# Fitting a nanobody to a helical face of ribosomal protein bS20

A helical surface that mixes small hydrophobic residues with charged ones poses an awkward chemical problem. A binder has to cover the valines and leucines without stripping water from neighbouring lysines, arginines and aspartates, unless it offers them polar partners in return. The surface in this case belonged to bS20, a protein of the bacterial small ribosomal subunit, and the binder was a nanobody (VHH).

Target sequence: MPVQAAPKKNKSALKRVRQTETRTLKNKSVKSLLKTLAKAVEKEVTNKSAEGAKAALVKAVSAVDKAARKGIIHKNTAARRVAQLTKLVNSMSPSEAA

Starting nanobody: QVQLVESGGGMVQPGGSLRLSCAASGFIDRYDIMSWVRRAPGKGPEWVSYILMIGNIKLYADSVKGRFTISRDNAKNTLYLQMNSLKPEDTALYYCARENIDYPGLVYWGQGTQVTVSS

Folding the sequences together gives this model.
Amino acid sequence: MPVQAAPKKNKSALKRVRQTETRTLKNKSVKSLLKTLAKAVEKEVTNKSAEGAKAALVKAVSAVDKAARKGIIHKNTAARRVAQLTKLVNSMSPSEAA
Amino acid sequence: QVQLVESGGGMVQPGGSLRLSCAASGFIDRYDIMSWVRRAPGKGPEWVSYILMIGNIKLYADSVKGRFTISRDNAKNTLYLQMNSLKPEDTALYYCARENIDYPGLVYWGQGTQVTVSS
Repeated sequence: MPVQAAPKKNKSALKRVRQTETRTLKNKSVKSLLKTLAKAVEKEVTNKSAEGAKAALVKAVSAVDKAARKGIIHKNTAARRVAQLTKLVNSMSPSEAA
Repeated sequence: QVQLVESGGGMVQPGGSLRLSCAASGFIDRYDIMSWVRRAPGKGPEWVSYILMIGNIKLYADSVKGRFTISRDNAKNTLYLQMNSLKPEDTALYYCARENIDYPGLVYWGQGTQVTVSS
């Protein structure tokens, strides 16, 4: 097995590697948050909580939109997730004791 | 200073229609939520409809779905509620409300416009 040549690195290249690793961790944290917020919407809908579902939807949509504007997720993915969550909330029946 | 001015209320027979307007002063931000809330006699406030500026997302209380339509005109900074097939139980003081997702708990209210549905 040939020994791979050592990569040529300088201060600019090393800085770029560190910045990329930081960006990757931030992106993973944001994607995890998006999953948590989507689950919160689903929970409120399952519980038939109209006010809770609205609050959860607002948080989820805001986070999805901000992630798309930062390039963490593709805009088409963001549009799809927003539409899915919106449809879910709009399809639920409110409590009879309005 | 944020101001919201509702108009378009009135008396109407059951089955009739009204269009409410809410003129907003100031700049409408991408993260604003505009809402219609009503207060019937002797009752607390009841959410009717809201619109998130993000994605033009419109939500309705089940009691008004299919009868009411929320919309907006960004050029006029105006929010609308088209109310069709009105019922006596829709009788209430209707308020426009504005909040921003990034400033939770800070809600601005108009003074309301009266809708009365009676035969």

Nothing was tested at the bench, so all structures and effects on binding are a model's predictions. Residues are numbered sequentially along each chain, not by an antibody scheme. Each step made one mutation in the incumbent, the best design up to that point, and was compared with it.

## CDR1 and CDR2 around target Asp65

The first step, R30N in CDR1, reduced predicted binding. The binder's Arg30 had formed a salt bridge with target Asp65 while lying against the like-charged target Arg69. Asparagine is shorter and neutral, so it could not have kept that bridge, but the variant's placement was too uncertain to establish the cause. The starting design remained the incumbent.

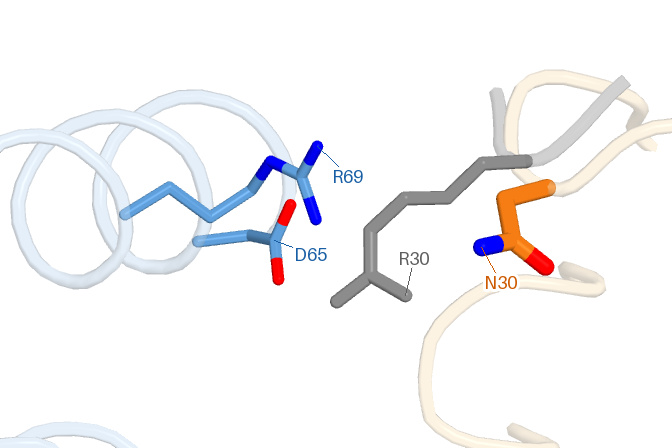
R30N overlaid on the earlier pose near target Asp65 and Arg69, with the old side chain gray, the new one orange and target residues blue. Each close-up shows one of several predicted models, with close polar atoms joined by dashes; the discussion ignores those that don't recur across predictions.

With I54H in CDR2, predicted affinity decreased. The binder's Ile54 had rested against target Val61 and Asp65. The model found no reliable arrangement for the histidine variant; perhaps the broad, rigid ring fitted poorly there. Isoleucine was retained.

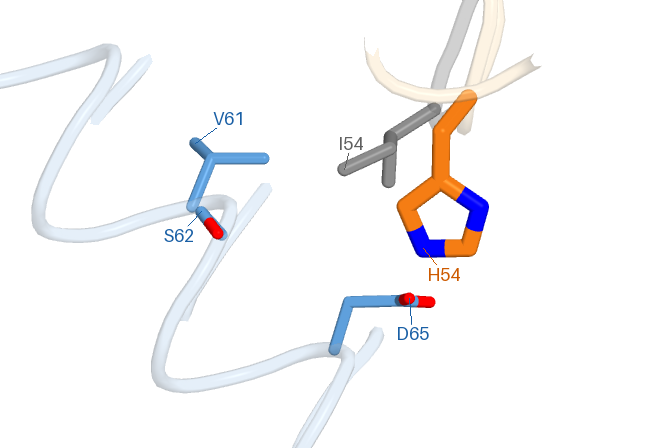
I54H superimposed on the earlier pose, with target Val61, Ser62 and Asp65.

I54N, at the same position, greatly improved predicted binding. Where isoleucine had only touched target Asp65, asparagine made a hydrogen bond to it. A compact amide plausibly suited this carboxylate better than a hydrocarbon or a larger ring did.

The pose also shifted, so the gain may have involved more than that bond. The binder's Tyr31 acquired a backbone hydrogen bond to target Ser62 and contact with target Arg69, while its Ile33 reached target Lys59. In exchange, target Asp65 lost its salt bridge with binder Arg30 and its hydrogen bond with binder Tyr31, and binder Leu52 left target Val58. The I54N design became the incumbent.

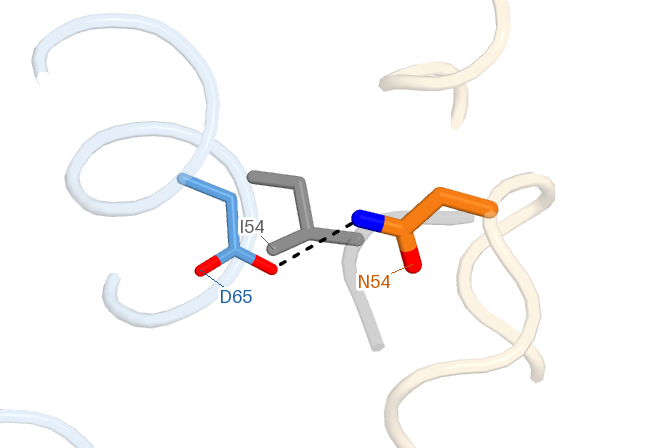
I54N beside target Asp65, with the old binder laid onto the new pose.

## CDR2 over the target's valines

Y50Q made the modelled interaction much weaker. In the incumbent, the binder's Tyr50 covered target Ala55 and Val58, small nonpolar residues against which a flat ring can lie closely. The glutamine variant could not be placed with confidence, but a flexible polar chain was probably a poor substitute for that ring.

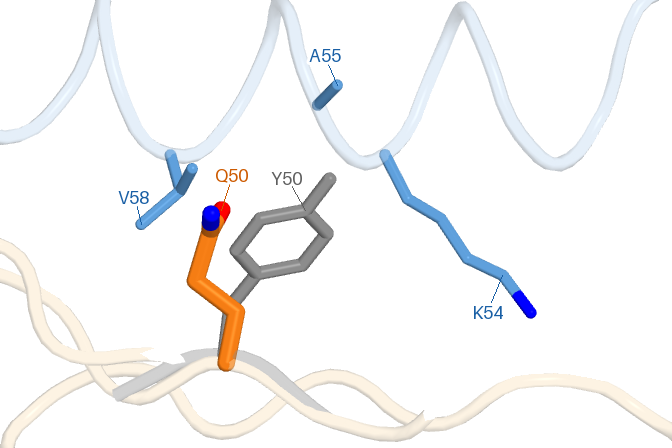
Y50Q overlaid on the earlier pose, near target Lys54, Ala55 and Val58.

Next came Y50I, and predicted affinity decreased sharply. No dependable pose showed what became of the contacts with target Ala55 and Val58. Taken with the glutamine result, this suggested that hydrophobicity alone was insufficient and that tyrosine's reach or shape mattered. Tyr50 stayed.

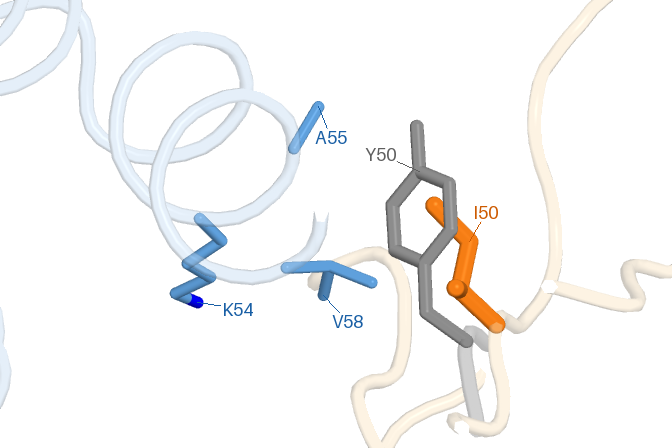
Y50I with target Lys54, Ala55 and Val58.

After L52H, the nanobody was far less likely to bind, by the model. Its Leu52 had sat against target Val61 and Ser62. Histidine may have brought polar ring atoms into a space better filled by an aliphatic chain, although the new geometry was unresolved. The mutation was dropped.

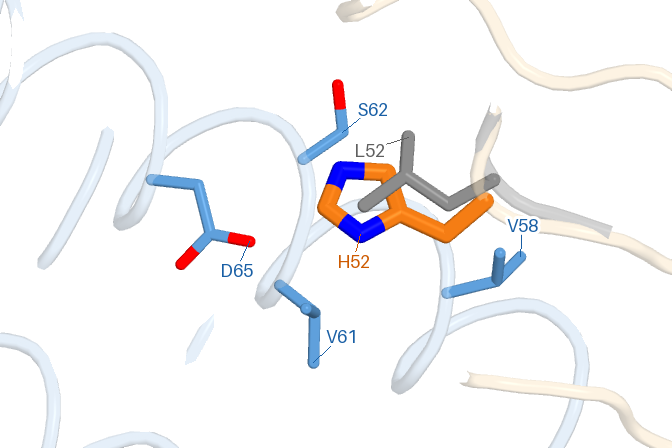
L52H laid onto the earlier pose, among target Val58, Val61, Ser62 and Asp65.

## The charged patch around target Lys66

Y31L in CDR1 strongly reduced predicted binding. Besides its backbone hydrogen bond to target Ser62, the binder's Tyr31 had lain across target Asp65, Lys66 and Arg69. An aromatic ring can pack along the long stems of lysine and arginine and interact favorably with their charges. Leucine presumably offered less of this, though the model did not settle on a pose for it.

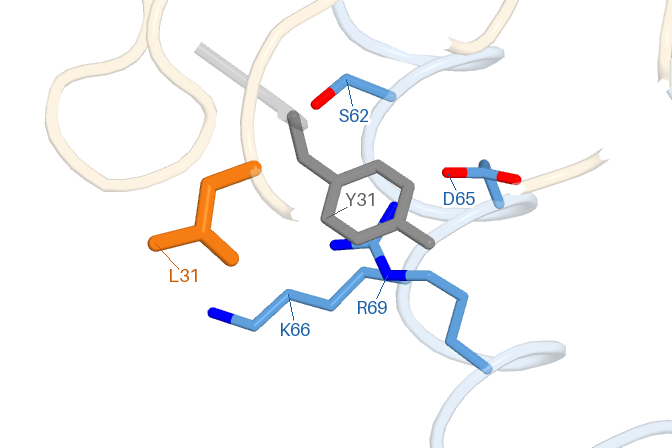
Y31L with target Ser62, Asp65, Lys66 and Arg69.

The following step, Y31D, gave a much weaker modelled interaction. The new aspartate touched target Lys66 and formed salt bridges with both Lys66 and Arg69, yet the backbone bond to target Ser62 and the packing against target Asp65 were gone. Exposed ion pairs compete with water, and these apparently did not repay what tyrosine had supplied. The incumbent kept Tyr31.

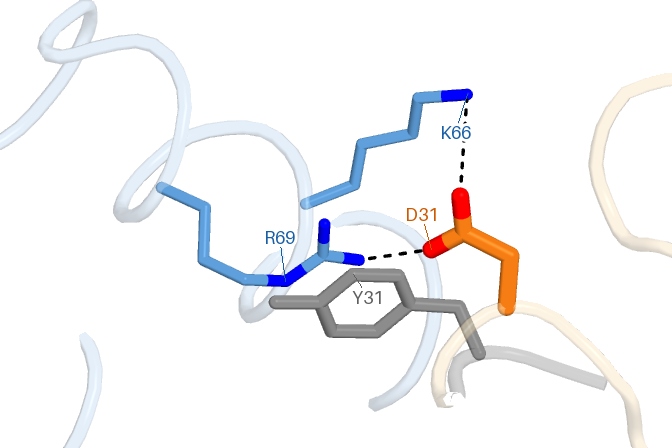
Y31D near target Lys66 and Arg69, with the old binder superimposed on the new pose.

In CDR3, D102Y caused a large decrease in predicted affinity. The binder's Asp102 had made a salt bridge with target Lys66, which neutral tyrosine could not reproduce. Either the lost charge or the added bulk could have been responsible, and without a trustworthy structure the two could not be separated. Asp102 was kept.

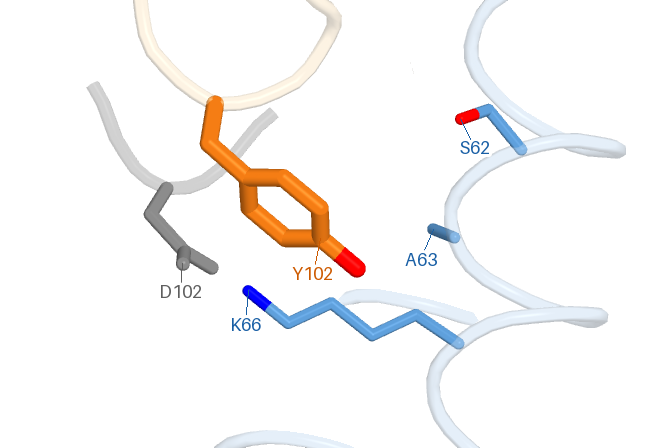
D102Y alongside target Ser62, Ala63 and Lys66.

Back in CDR1, Y31R left predicted binding greatly reduced. It replaced the ring that had touched target Lys66 and Arg69 with another positive charge, and no clear pose emerged. Repulsion may have contributed, but since leucine and aspartate had also fared badly, loss of the tyrosine was the simpler shared explanation. The incumbent still carried only I54N.

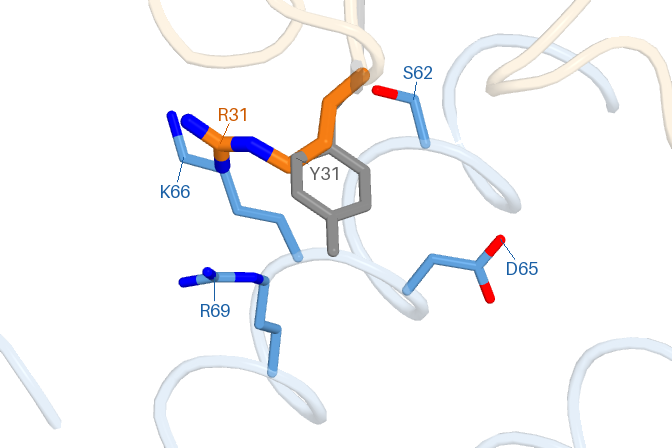
Y31R overlaid on the earlier pose, with target Ser62, Asp65, Lys66 and Arg69.

## Further along CDR2

L59I made the nanobody much less likely to bind, according to the model. The binder's Leu59 had contacted target Lys54 and Leu57; isoleucine kept the lysine contact but met target Val58 in place of Leu57. Moving the branch closer to the backbone may have spoiled the fit, though so modest a change in contacts did not readily explain so large an effect. Leucine stayed.

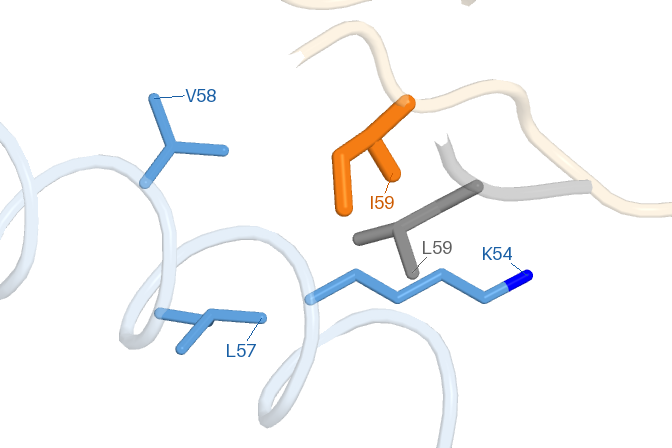
L59I with target Lys54, Leu57 and Val58.

With N56H, predicted affinity increased. The binder's Asn56 had hydrogen-bonded to target Asp65. Histidine preserved that bond and also packed against target Val61, Asp65 and Val82. The likely benefit was that a single side chain could now satisfy the carboxylate and cover the nonpolar surface next to it. This design, carrying both I54N and N56H, became the incumbent.

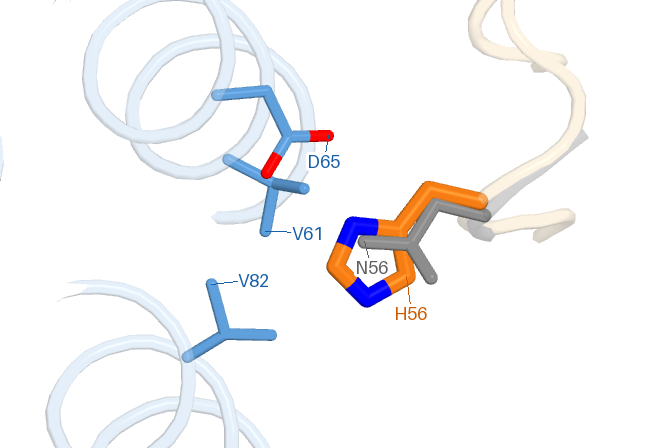
N56H among target Val61, Asp65 and Val82.

## Along the target helix from Leu57 to Arg69

Y31Q markedly weakened the modelled interaction relative to the new incumbent. The binder's Tyr31 had still spanned target Asp65, Lys66 and Arg69, with its backbone bonded to target Ser62. The glutamine variant's contacts were uncertain, and it was discarded. Aliphatic, acidic, basic and neutral polar replacements had now all lost ground, which pointed to a preference for the aromatic side chain.

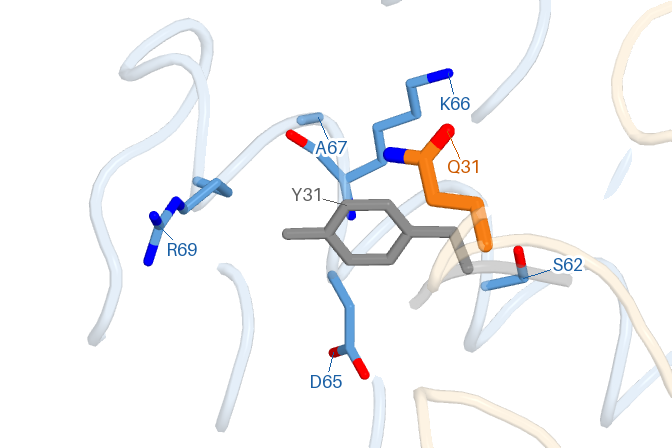
Y31Q laid onto the earlier pose, near target Ser62, Asp65, Lys66, Ala67 and Arg69.

L52F in CDR2 lowered predicted affinity steeply and was not carried forward. Phenylalanine preserved the nonpolar character of the leucine that had touched target Val61 and Ser62, but the model could not position the variant reliably. As histidine had also been disfavored, the space seemed ill suited to a ring, whether polar or not.

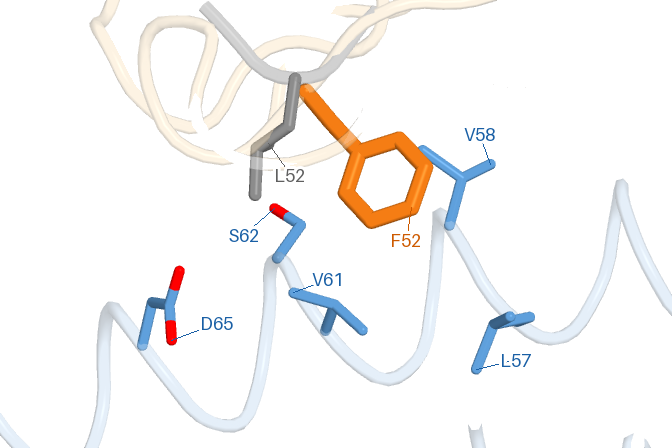
L52F superimposed on the earlier pose, with target Leu57, Val58, Val61, Ser62 and Asp65.

When R30Y was introduced in CDR1, predicted binding was much reduced. By this stage the binder's Arg30 had no salt bridge and merely sat close to target Arg69, a seemingly unfavorable pairing of like charges. The contacts therefore did not explain the loss, and the tyrosine variant gave no firm pose to inspect. Arg30 remained.

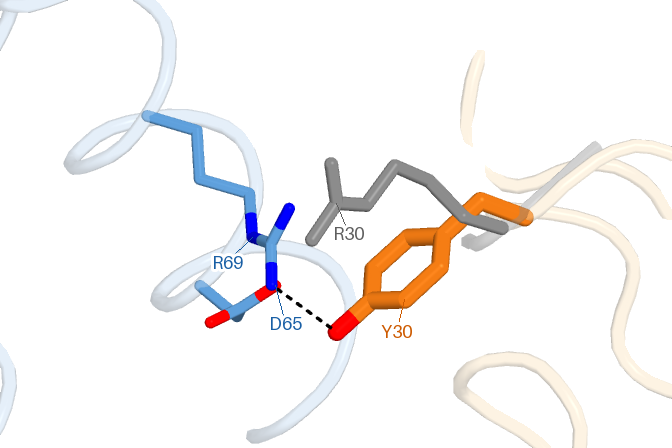
R30Y near target Asp65 and Arg69.

The CDR2 mutation I57Q made binding far less likely in the model. The binder's Ile57 had nestled against target Leu57 and Val61, a purely hydrocarbon contact. Burying an amide there would probably cost hydrogen bonds to water without replacing them, although the variant's own arrangement remained in doubt. The incumbent stood.

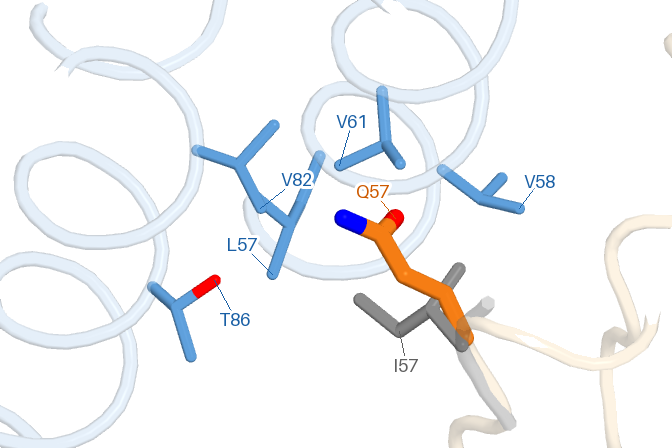
I57Q overlaid on the earlier pose, among target Leu57, Val58, Val61, Val82 and Thr86.

## The interface as a whole

The best design overall combined I54N and N56H. Its predicted binding was greatly improved over the starting nanobody, and the model was moderately confident of its interface.

Final nanobody: QVQLVESGGGMVQPGGSLRLSCAASGFIDRYDIMSWVRRAPGKGPEWVSYILMNGHIKLYADSVKGRFTISRDNAKNTLYLQMNSLKPEDTALYYCARENIDYPGLVYWGQGTQVTVSS

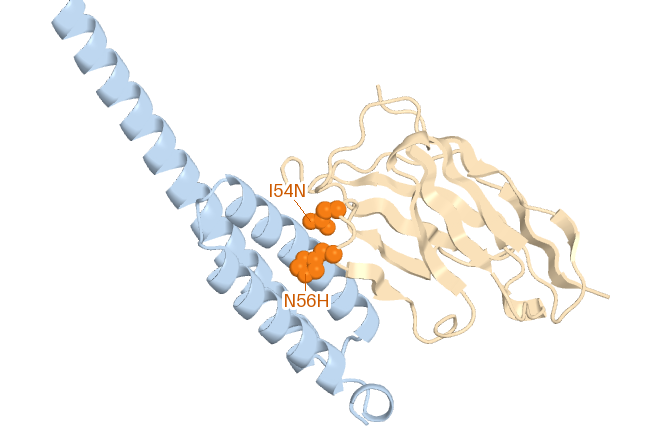
The whole final complex, with the target pale blue, the binder pale orange and the side chains changed by I54N and N56H as orange spheres.

The predictions favored a binder that gave target Asp65 hydrogen-bonding partners from CDR2: a compact asparagine at binder position 54, and at position 56 a histidine that also covered the adjacent valines. Over the nonpolar stretch of target Ala55, Leu57, Val58 and Val61, they favored the binder's aromatic Tyr50 and its aliphatic Leu52, Ile57 and Leu59.

At the basic patch, the preferred binder residues were Tyr31, lying across target Lys66 and Arg69, and the acidic Asp102, paired with that lysine. Arginine was also preferred at binder position 30, for reasons that stayed unclear. Further salt bridges joined binder Asp62, Lys65 and Glu99 to target Lys54, Glu96 and Lys59, respectively, and binder Ile33 and Ile101 added packing, but none of these positions was varied.

The changes to avoid in the binder, by these predictions, were rings at positions 52 and 54, glutamine in the nonpolar contacts at 50 and 57, and the loss of Tyr31, Tyr50, Asp102 or Arg30. Matching general chemistry was not enough: both a complementary charge at position 31 and an isomer of leucine at position 59 left the modelled interaction much weaker.